# Side-chain changes in a minibinder against Sm D3

## The target surface

The surface covered by the binder lies on the small nuclear ribonucleoprotein Sm D3 from Peronosporaceae. It takes in a short helix near the start of the chain, strand residues near its end, and neighbouring loops. The binder is an 84-residue miniprotein, and the changes concern its three strands, a loop and a helix.

Target sequence: VGIPTILLHDGEGTIVSIEMKTGETYRGLLDETEDNMNCVMRDAVRTDMNGNTTQVEQVYLRGSQILFIVFPD

Starting binder sequence: DSEESEIIGIFFIMYDDKIFFILIIERPGGHTIVIALGHDFDEFDKVFNALFNFLKELGFSEEELEELRKEFEELREEVEEYLN

In silico complex, binder last:
Amino acid sequence: VGIPTILLHDGEGTIVSIEMKTGETYRGLLDETEDNMNCVMRDAVRTDMNGNTTQVEQVYLRGSQILFIVFPD
Amino acid sequence: DSEESEIIGIFFIMYDDKIFFILIIERPGGHTIVIALGHDFDEFDKVFNALFNFLKELGFSEEELEELRKEFEELREEVEEYLN
């Protein structure tokens, strides 16, 4: 069953929020996704565990480090 | 239901050696899907806590979140029985 992979690919081109096992959160454009849940985000805002925000032009997120992804409507 | 946000679907999925916990949330403008990942059930305490905090930000009450926790644990037990 490939439902999680289908949902991930369907979200490409949208603004999503991704929470990482490290406690960081990224919100931005989901640019590319891979079948193993690795993701490329663009124009994202990184929020650390203390609430500090940083702009990130591009970031590669490994699926093994992702806690959850929130997709838009 | 009279609330603006409501969880209408909860799924555990085994795929590619991972466990996925998927929530479908109904809102006035449509549905929001949350995909949570874990490599085993021991990791789901962290996943659930992070998800709990996210749902609080969406406005779910403590009572609603406790109900979700109970449903999560029931589904966890069902998945474990299936795997055994």

All structures and outcomes here come from computation, with no experimental measurement behind them. Each step alters the best design so far, called the template, and is compared with it.

## The binder's strands and helix

The first step, Arg27→Lys in the second strand, is predicted to leave affinity about level with the starting design. The positive charge is conserved, and neither sequence can be placed reliably on the target, so there are no contacts to interpret. The starting design remains the template.

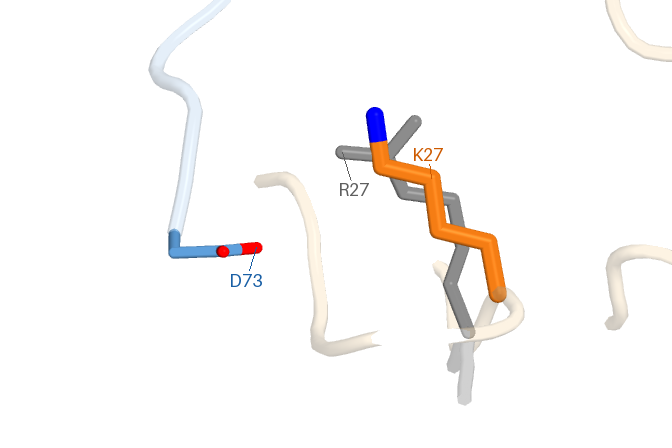
Arg27→Lys near target Asp73, with the old side chain in gray, the new one in orange and the target in blue. Throughout, dashed lines are the polar contacts of just the one model drawn; the text goes by what most predictions agree on, which may be fewer bonds.

Leu37→Phe in the third strand, together with Glu57→Asn in the helix, tightens the binder's predicted hold. A defined complex now appears, in which binder Phe37 lies against target Met37, Ile66 and Ile69 and forms a backbone hydrogen bond with target Leu67. Binder Asn57 makes no lasting contact. An aromatic ring plausibly suits this hydrophobic patch, although the two changes are not separated. Both enter the template.

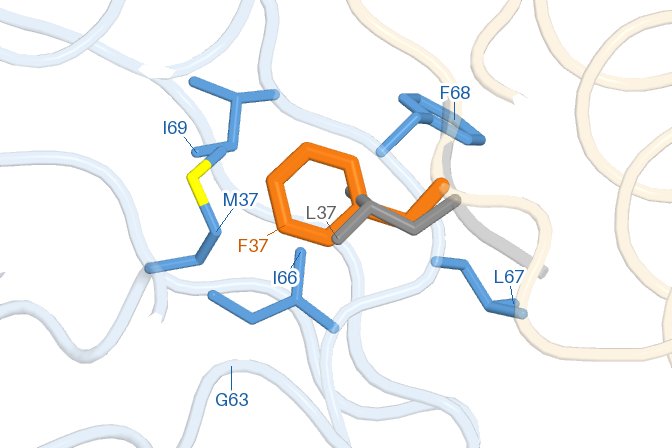
Leu37→Phe among target Met37, Ile66, Leu67 and Ile69.

When Phe20→Tyr in the second strand, Gly30→Arg in the third and Glu43→Gln in the helix are set against the template, the predicted advantage goes to the template. There, binder Phe20 rests on target Pro4 and Met37, Gly30 grazes target Asp73, and Glu43 forms a salt bridge with target Lys21. The variant has no dependable pose. A hydroxyl in a nonpolar site, lost glycine flexibility or the missing charge could each be responsible.

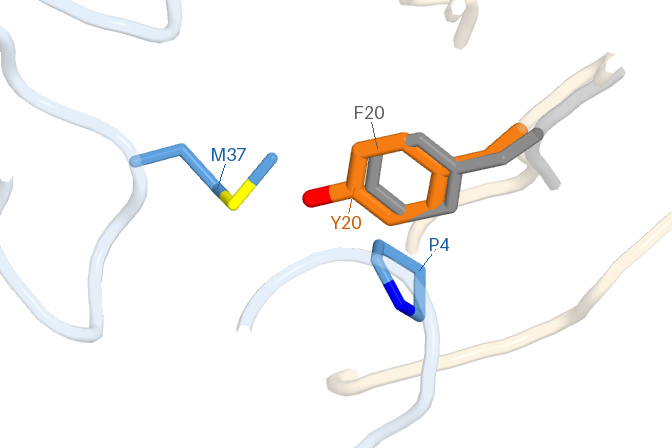
Phe20→Tyr beside target Pro4 and Met37.

Following His31→Lys and Ala36→Met in the third strand and Leu51→Trp in the helix, modelled binding is reduced. In the template, binder His31 hydrogen-bonds through its backbone to target Asp73, Ala36 skims target Leu67 and Phe68, and Leu51 leans on that same Phe68. Two larger side chains may crowd this area, but the variant's position is too uncertain to tell. The changes are dropped.

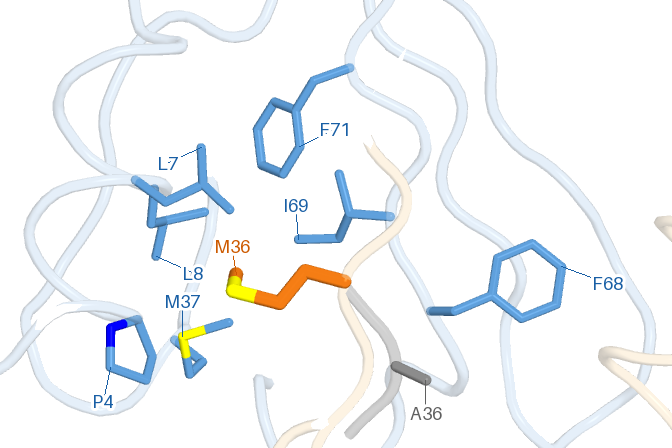
Ala36→Met with target residues including Phe68, Ile69 and Phe71.

## Around the target's amino terminus

After Tyr15→Glu in the first strand, the binder is expected to match the template in affinity. The tyrosine lies on target Gly2 and hydrogen-bonds to target Thr5, whereas the glutamate hydrogen-bonds to the Gly2 backbone. One polar contact seems to substitute for another, and the template keeps its tyrosine.

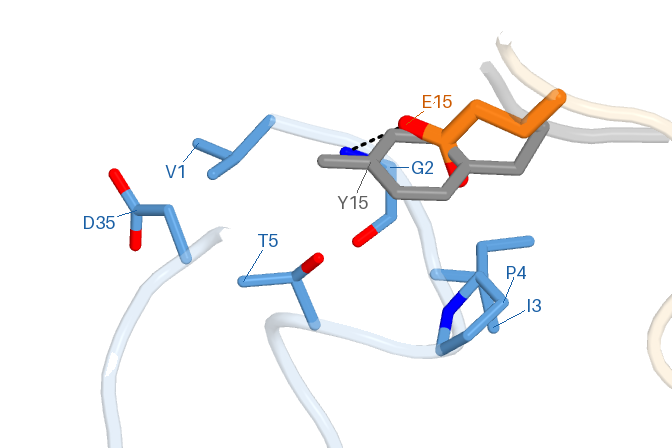
Tyr15→Glu near target Val1, Gly2 and Thr5.

Phe21→Leu in the second strand makes the predicted grip firmer. Neither side chain touches the target consistently. Elsewhere, binder Tyr15 moves its hydrogen bond from target Thr5 to the Gly2 backbone, while binder Phe37 and Lys46 lose contact with target Ile69 and Leu67, respectively. These shifts do not explain the gain, which may arise within the binder's own fold. Leu21 is carried forward.

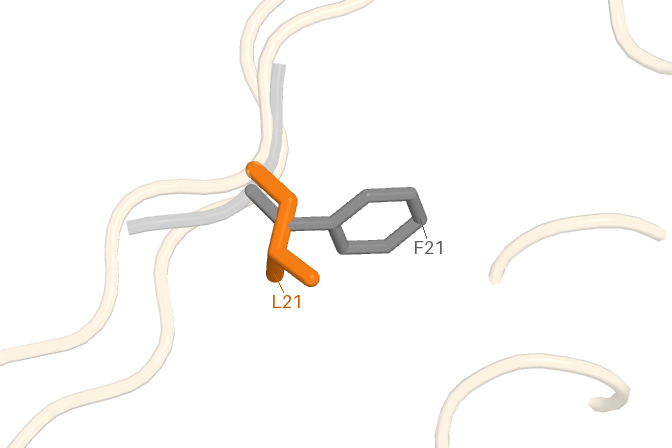
Phe21→Leu, with no target residue close enough to be drawn.

## The paired strands and their flanks

In the comparison of the template with Thr32→His and Ile35→Leu in the third strand plus Val47→Ser in the helix, the computed advantage goes to the variant. Binder position 32 touches the target only lightly before and after. Binder Leu35, like the isoleucine, contacts target Leu7 and Phe71 and pairs its backbone with target Ile69. Binder Ser47 keeps the valine's contact with target Leu67 and adds a hydrogen bond to its backbone.

Binder Lys18 and Ala50 also gain contacts with target Asn36 and Leu67, respectively, while binder Tyr15 and Ile22 leave target Pro4. The serine's new bond is a plausible contributor, but no change is isolated. All three join the template.

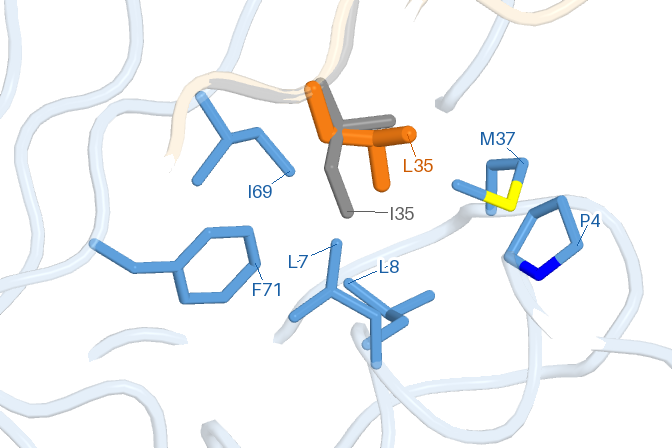
Ile35→Leu beside target Leu7, Ile69 and Phe71.

Following Ile33→Val, Ala36→Gly and Phe37→Leu, all in the third strand, predicted binding is greatly reduced. In the template, binder Ile33 sits on target Leu7 and Phe71, sharing a backbone hydrogen bond with the latter. Binder Ala36 brushes target Leu67 and Phe68, and Phe37 covers target Met37, Gly63 and Ile66. The variant cannot be placed with confidence. Each change removes bulk, and glycine may also loosen the strand. The set is discarded.

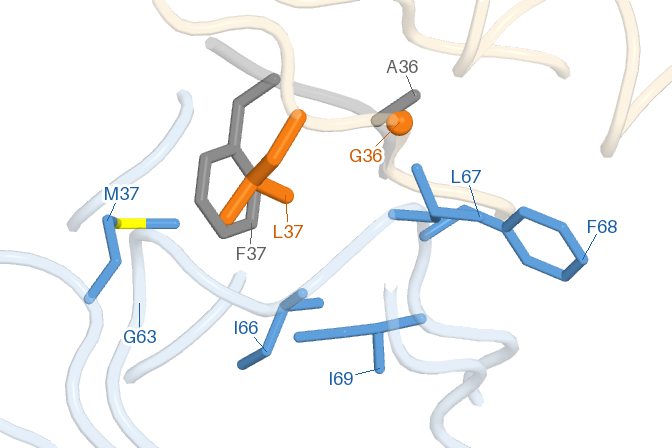
Phe37→Leu and Ala36→Gly near target Met37, Ile66, Leu67 and Phe68.

After Tyr15→Ala and Phe20→Ile in the first two strands, the binder is expected to lose much of its affinity. The template's Tyr15 lies on target Val1 and Gly2 and hydrogen-bonds to the latter, and its Phe20 spans target Pro4 and Met37. No defined pose survives the removal of both rings. Since glutamate was tolerated at position 15, a ring there seems dispensable; the cost may lie in that position's lost hydrogen bond or at position 20. The template stands.

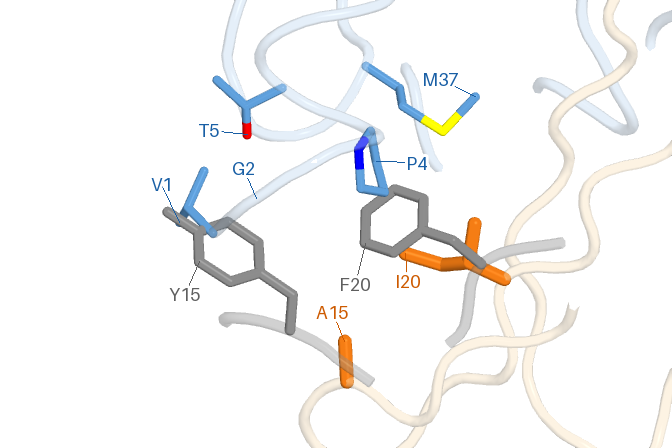
Phe20→Ile and Tyr15→Ala near target Val1, Gly2, Pro4 and Met37.

Ala36→Tyr alone leaves the modelled hold far looser. The alanine only just reaches target Leu67 and Phe68, and the tyrosine variant finds no reliable placement. Light contact evidently need not mean spare room. Methionine and glycine also appeared here in disfavored variants, though with other changes, which suggests a need for a small side chain that keeps the strand ordered. Alanine stays.

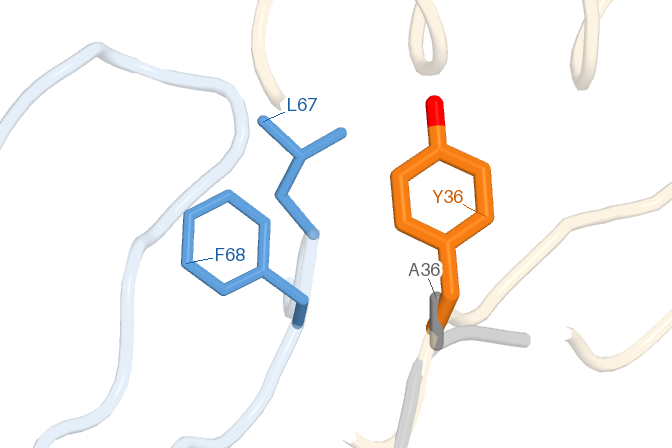
Ala36→Tyr beside target Leu67 and Phe68.

## The loop and helix contacts

Between His39→Leu, in the loop after the third strand, and the template, the prediction strongly favors the template. The histidine grazes target Asn36, Gly63 and Ser64, and the leucine variant lacks a settled pose. These polar surroundings may suit leucine poorly, but such light contacts hardly account for so large an effect.

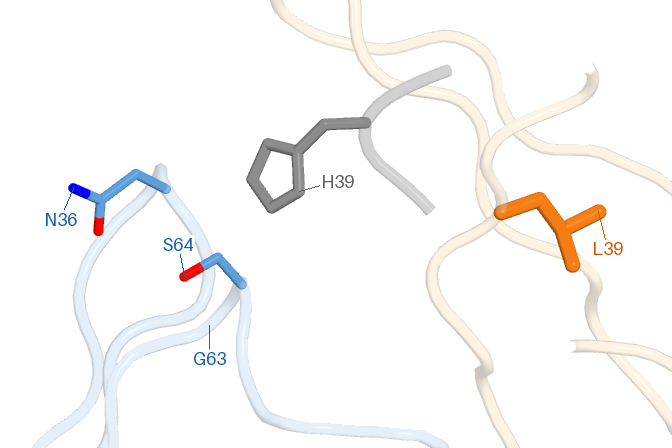
His39→Leu, laid onto the earlier design's pose, near target Asn36, Gly63 and Ser64.

Following Ile22→Leu in the second strand and Ser47→Ile and Leu51→Met in the helix, computed binding falls sharply. In the template, binder Ile22 contacts target Leu7, Ser47 hydrogen-bonds to the target Leu67 backbone, and Leu51 meets target Phe68. The variant's placement is unresolved. Isoleucine cannot supply the serine's side-chain hydrogen bond, though the other two changes may share the cost. None is kept.

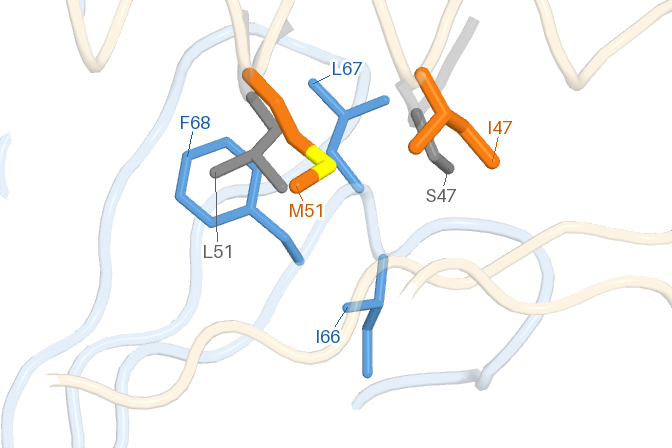
Ser47→Ile and Leu51→Met near target Ile66, Leu67 and Phe68.

After Glu43→Leu in the helix, the binder shows a large predicted loss in affinity. The glutamate forms a salt bridge with target Lys21, which leucine cannot do, and the complex becomes ill-defined. Together with the earlier variant carrying glutamine, this suggests that the negative charge matters. Glu43 remains.

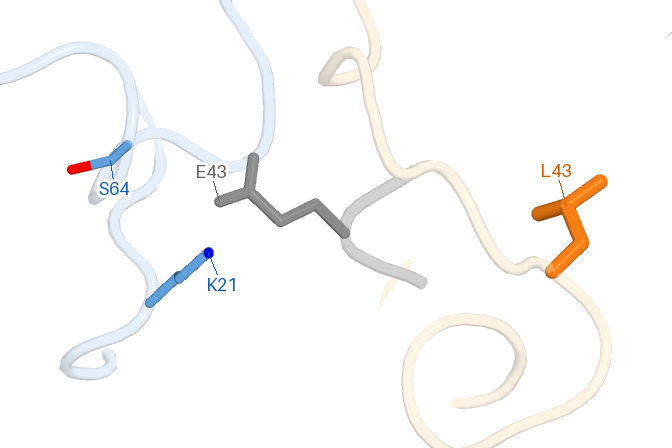
Glu43→Leu, laid onto the earlier design's pose, near target Lys21 and Ser64.

## The third strand and the hydrophobic surface

Phe37→Asn, His39→Gln and Leu51→Met, in strand, loop and helix respectively, leave the predicted hold much weaker. Binder Asn37 still touches target Met37 but gives up Gly63 and Ile66. Binder Gln39 loses the histidine's light contacts, while Met51 stays on target Phe68. Binder Lys18, Ile22 and Ile33 also lose packing, and gains at binder Tyr15, His31 and Leu35 apparently fail to compensate. A small polar side chain probably covers the hydrophobic patch poorly, though its share is not isolated. The template is retained.

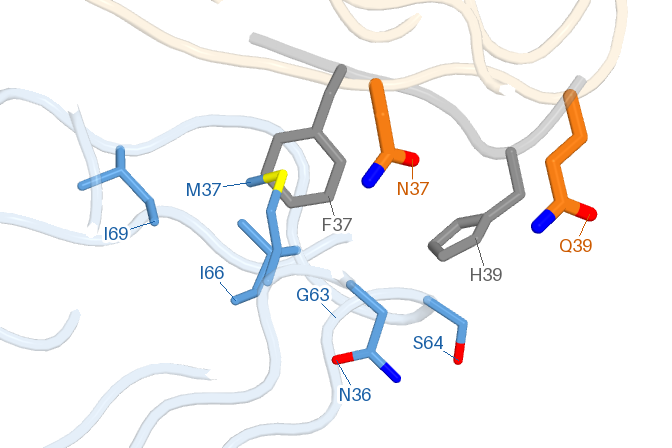
Phe37→Asn and His39→Gln near target Met37, Gly63, Ser64 and Ile66.

With Ile33→Val alone weighed against the template, the predicted advantage goes to the variant. Valine preserves the packing on target Leu7 and Phe71 and the backbone bond to Phe71, while binder Lys18 loses contact with target Asn36. The contacts offer no clear reason for the gain, though the shorter side chain may fit more easily. The earlier loss with this valine therefore probably came from Ala36→Gly, Phe37→Leu or the combination. Val33 enters the template.

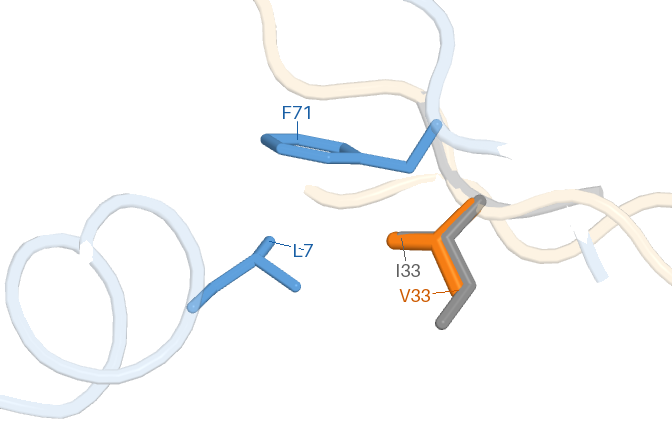
Ile33→Val beside target Leu7 and Phe71.

Following Leu35→Asp in the third strand and Ala50→Phe in the helix, modelled binding is severely reduced. The template's Leu35 lies on target Leu7 and Phe71, and its Ala50 fits against target Leu67 and Phe68. The variant has no trustworthy pose. Burying a charge among hydrophobic residues, or forcing a ring into an alanine's space, could each explain this. Neither change is adopted.

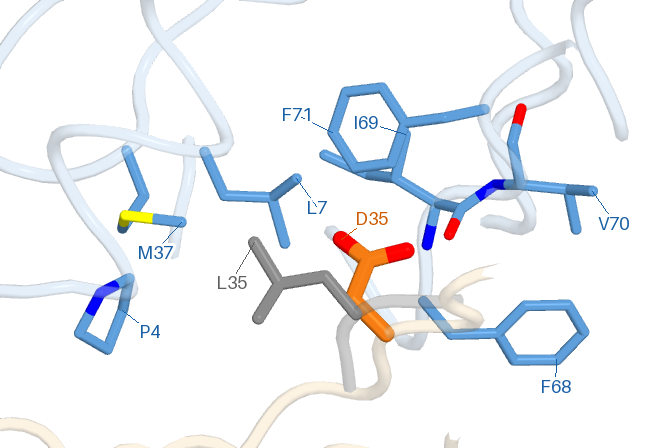
Leu35→Asp, laid onto the earlier design's pose, near target Leu7, Ile69 and Phe71.

## What the target asks of a binder

The best design is the template produced by Ile33→Val, which also carries Phe21→Leu, Thr32→His, Ile35→Leu, Leu37→Phe, Val47→Ser and Glu57→Asn. It is predicted to bind far better than the start, through a confidently modelled interface.

Final binder sequence: DSEESEIIGIFFIMYDDKIFLILIIERPGGHHVVLAFGHDFDEFDKSFNALFNFLKNLGFSEEELEELRKEFEELREEVEEYLN

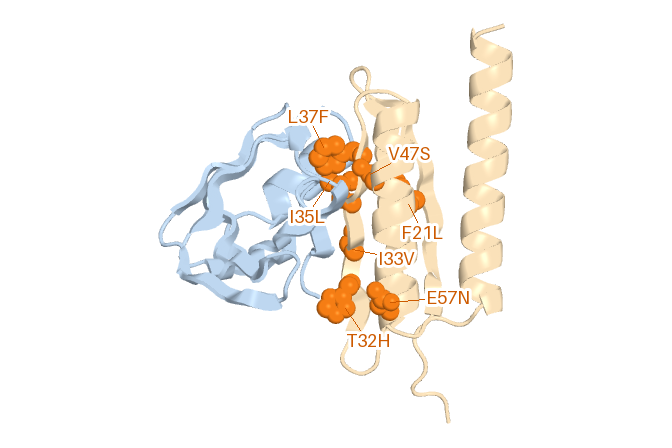
The final complex, with the target in pale blue, the binder in pale orange and side chains that differ from the start as orange spheres.

The predictions favor a binder strand that pairs its backbone with target Ile69 and Phe71. Along it, aliphatic Val33 and Leu35 cover target Leu7 and Phe71, and aromatic Phe37 covers target Met37, Gly63 and Ile66. Binder Phe20 and Ile22 extend this hydrophobic contact over target Pro4, Met37 and Leu7, while binder Val34, Ala36, Ala50, Leu51 and Phe54 gather around target Phe68.

At the margins, the models favor an acidic binder residue 43 opposite target Lys21, a small hydrogen-bond donor at 47 for the target Leu67 backbone, and histidine at 39. Binder position 15 accepts either tyrosine or glutamate. Single changes argue against a bulky ring at binder position 36 and leucine at 39 or 43. Combined changes warn, less certainly, against charge at 35, a smaller side chain at 37 and added bulk at 50.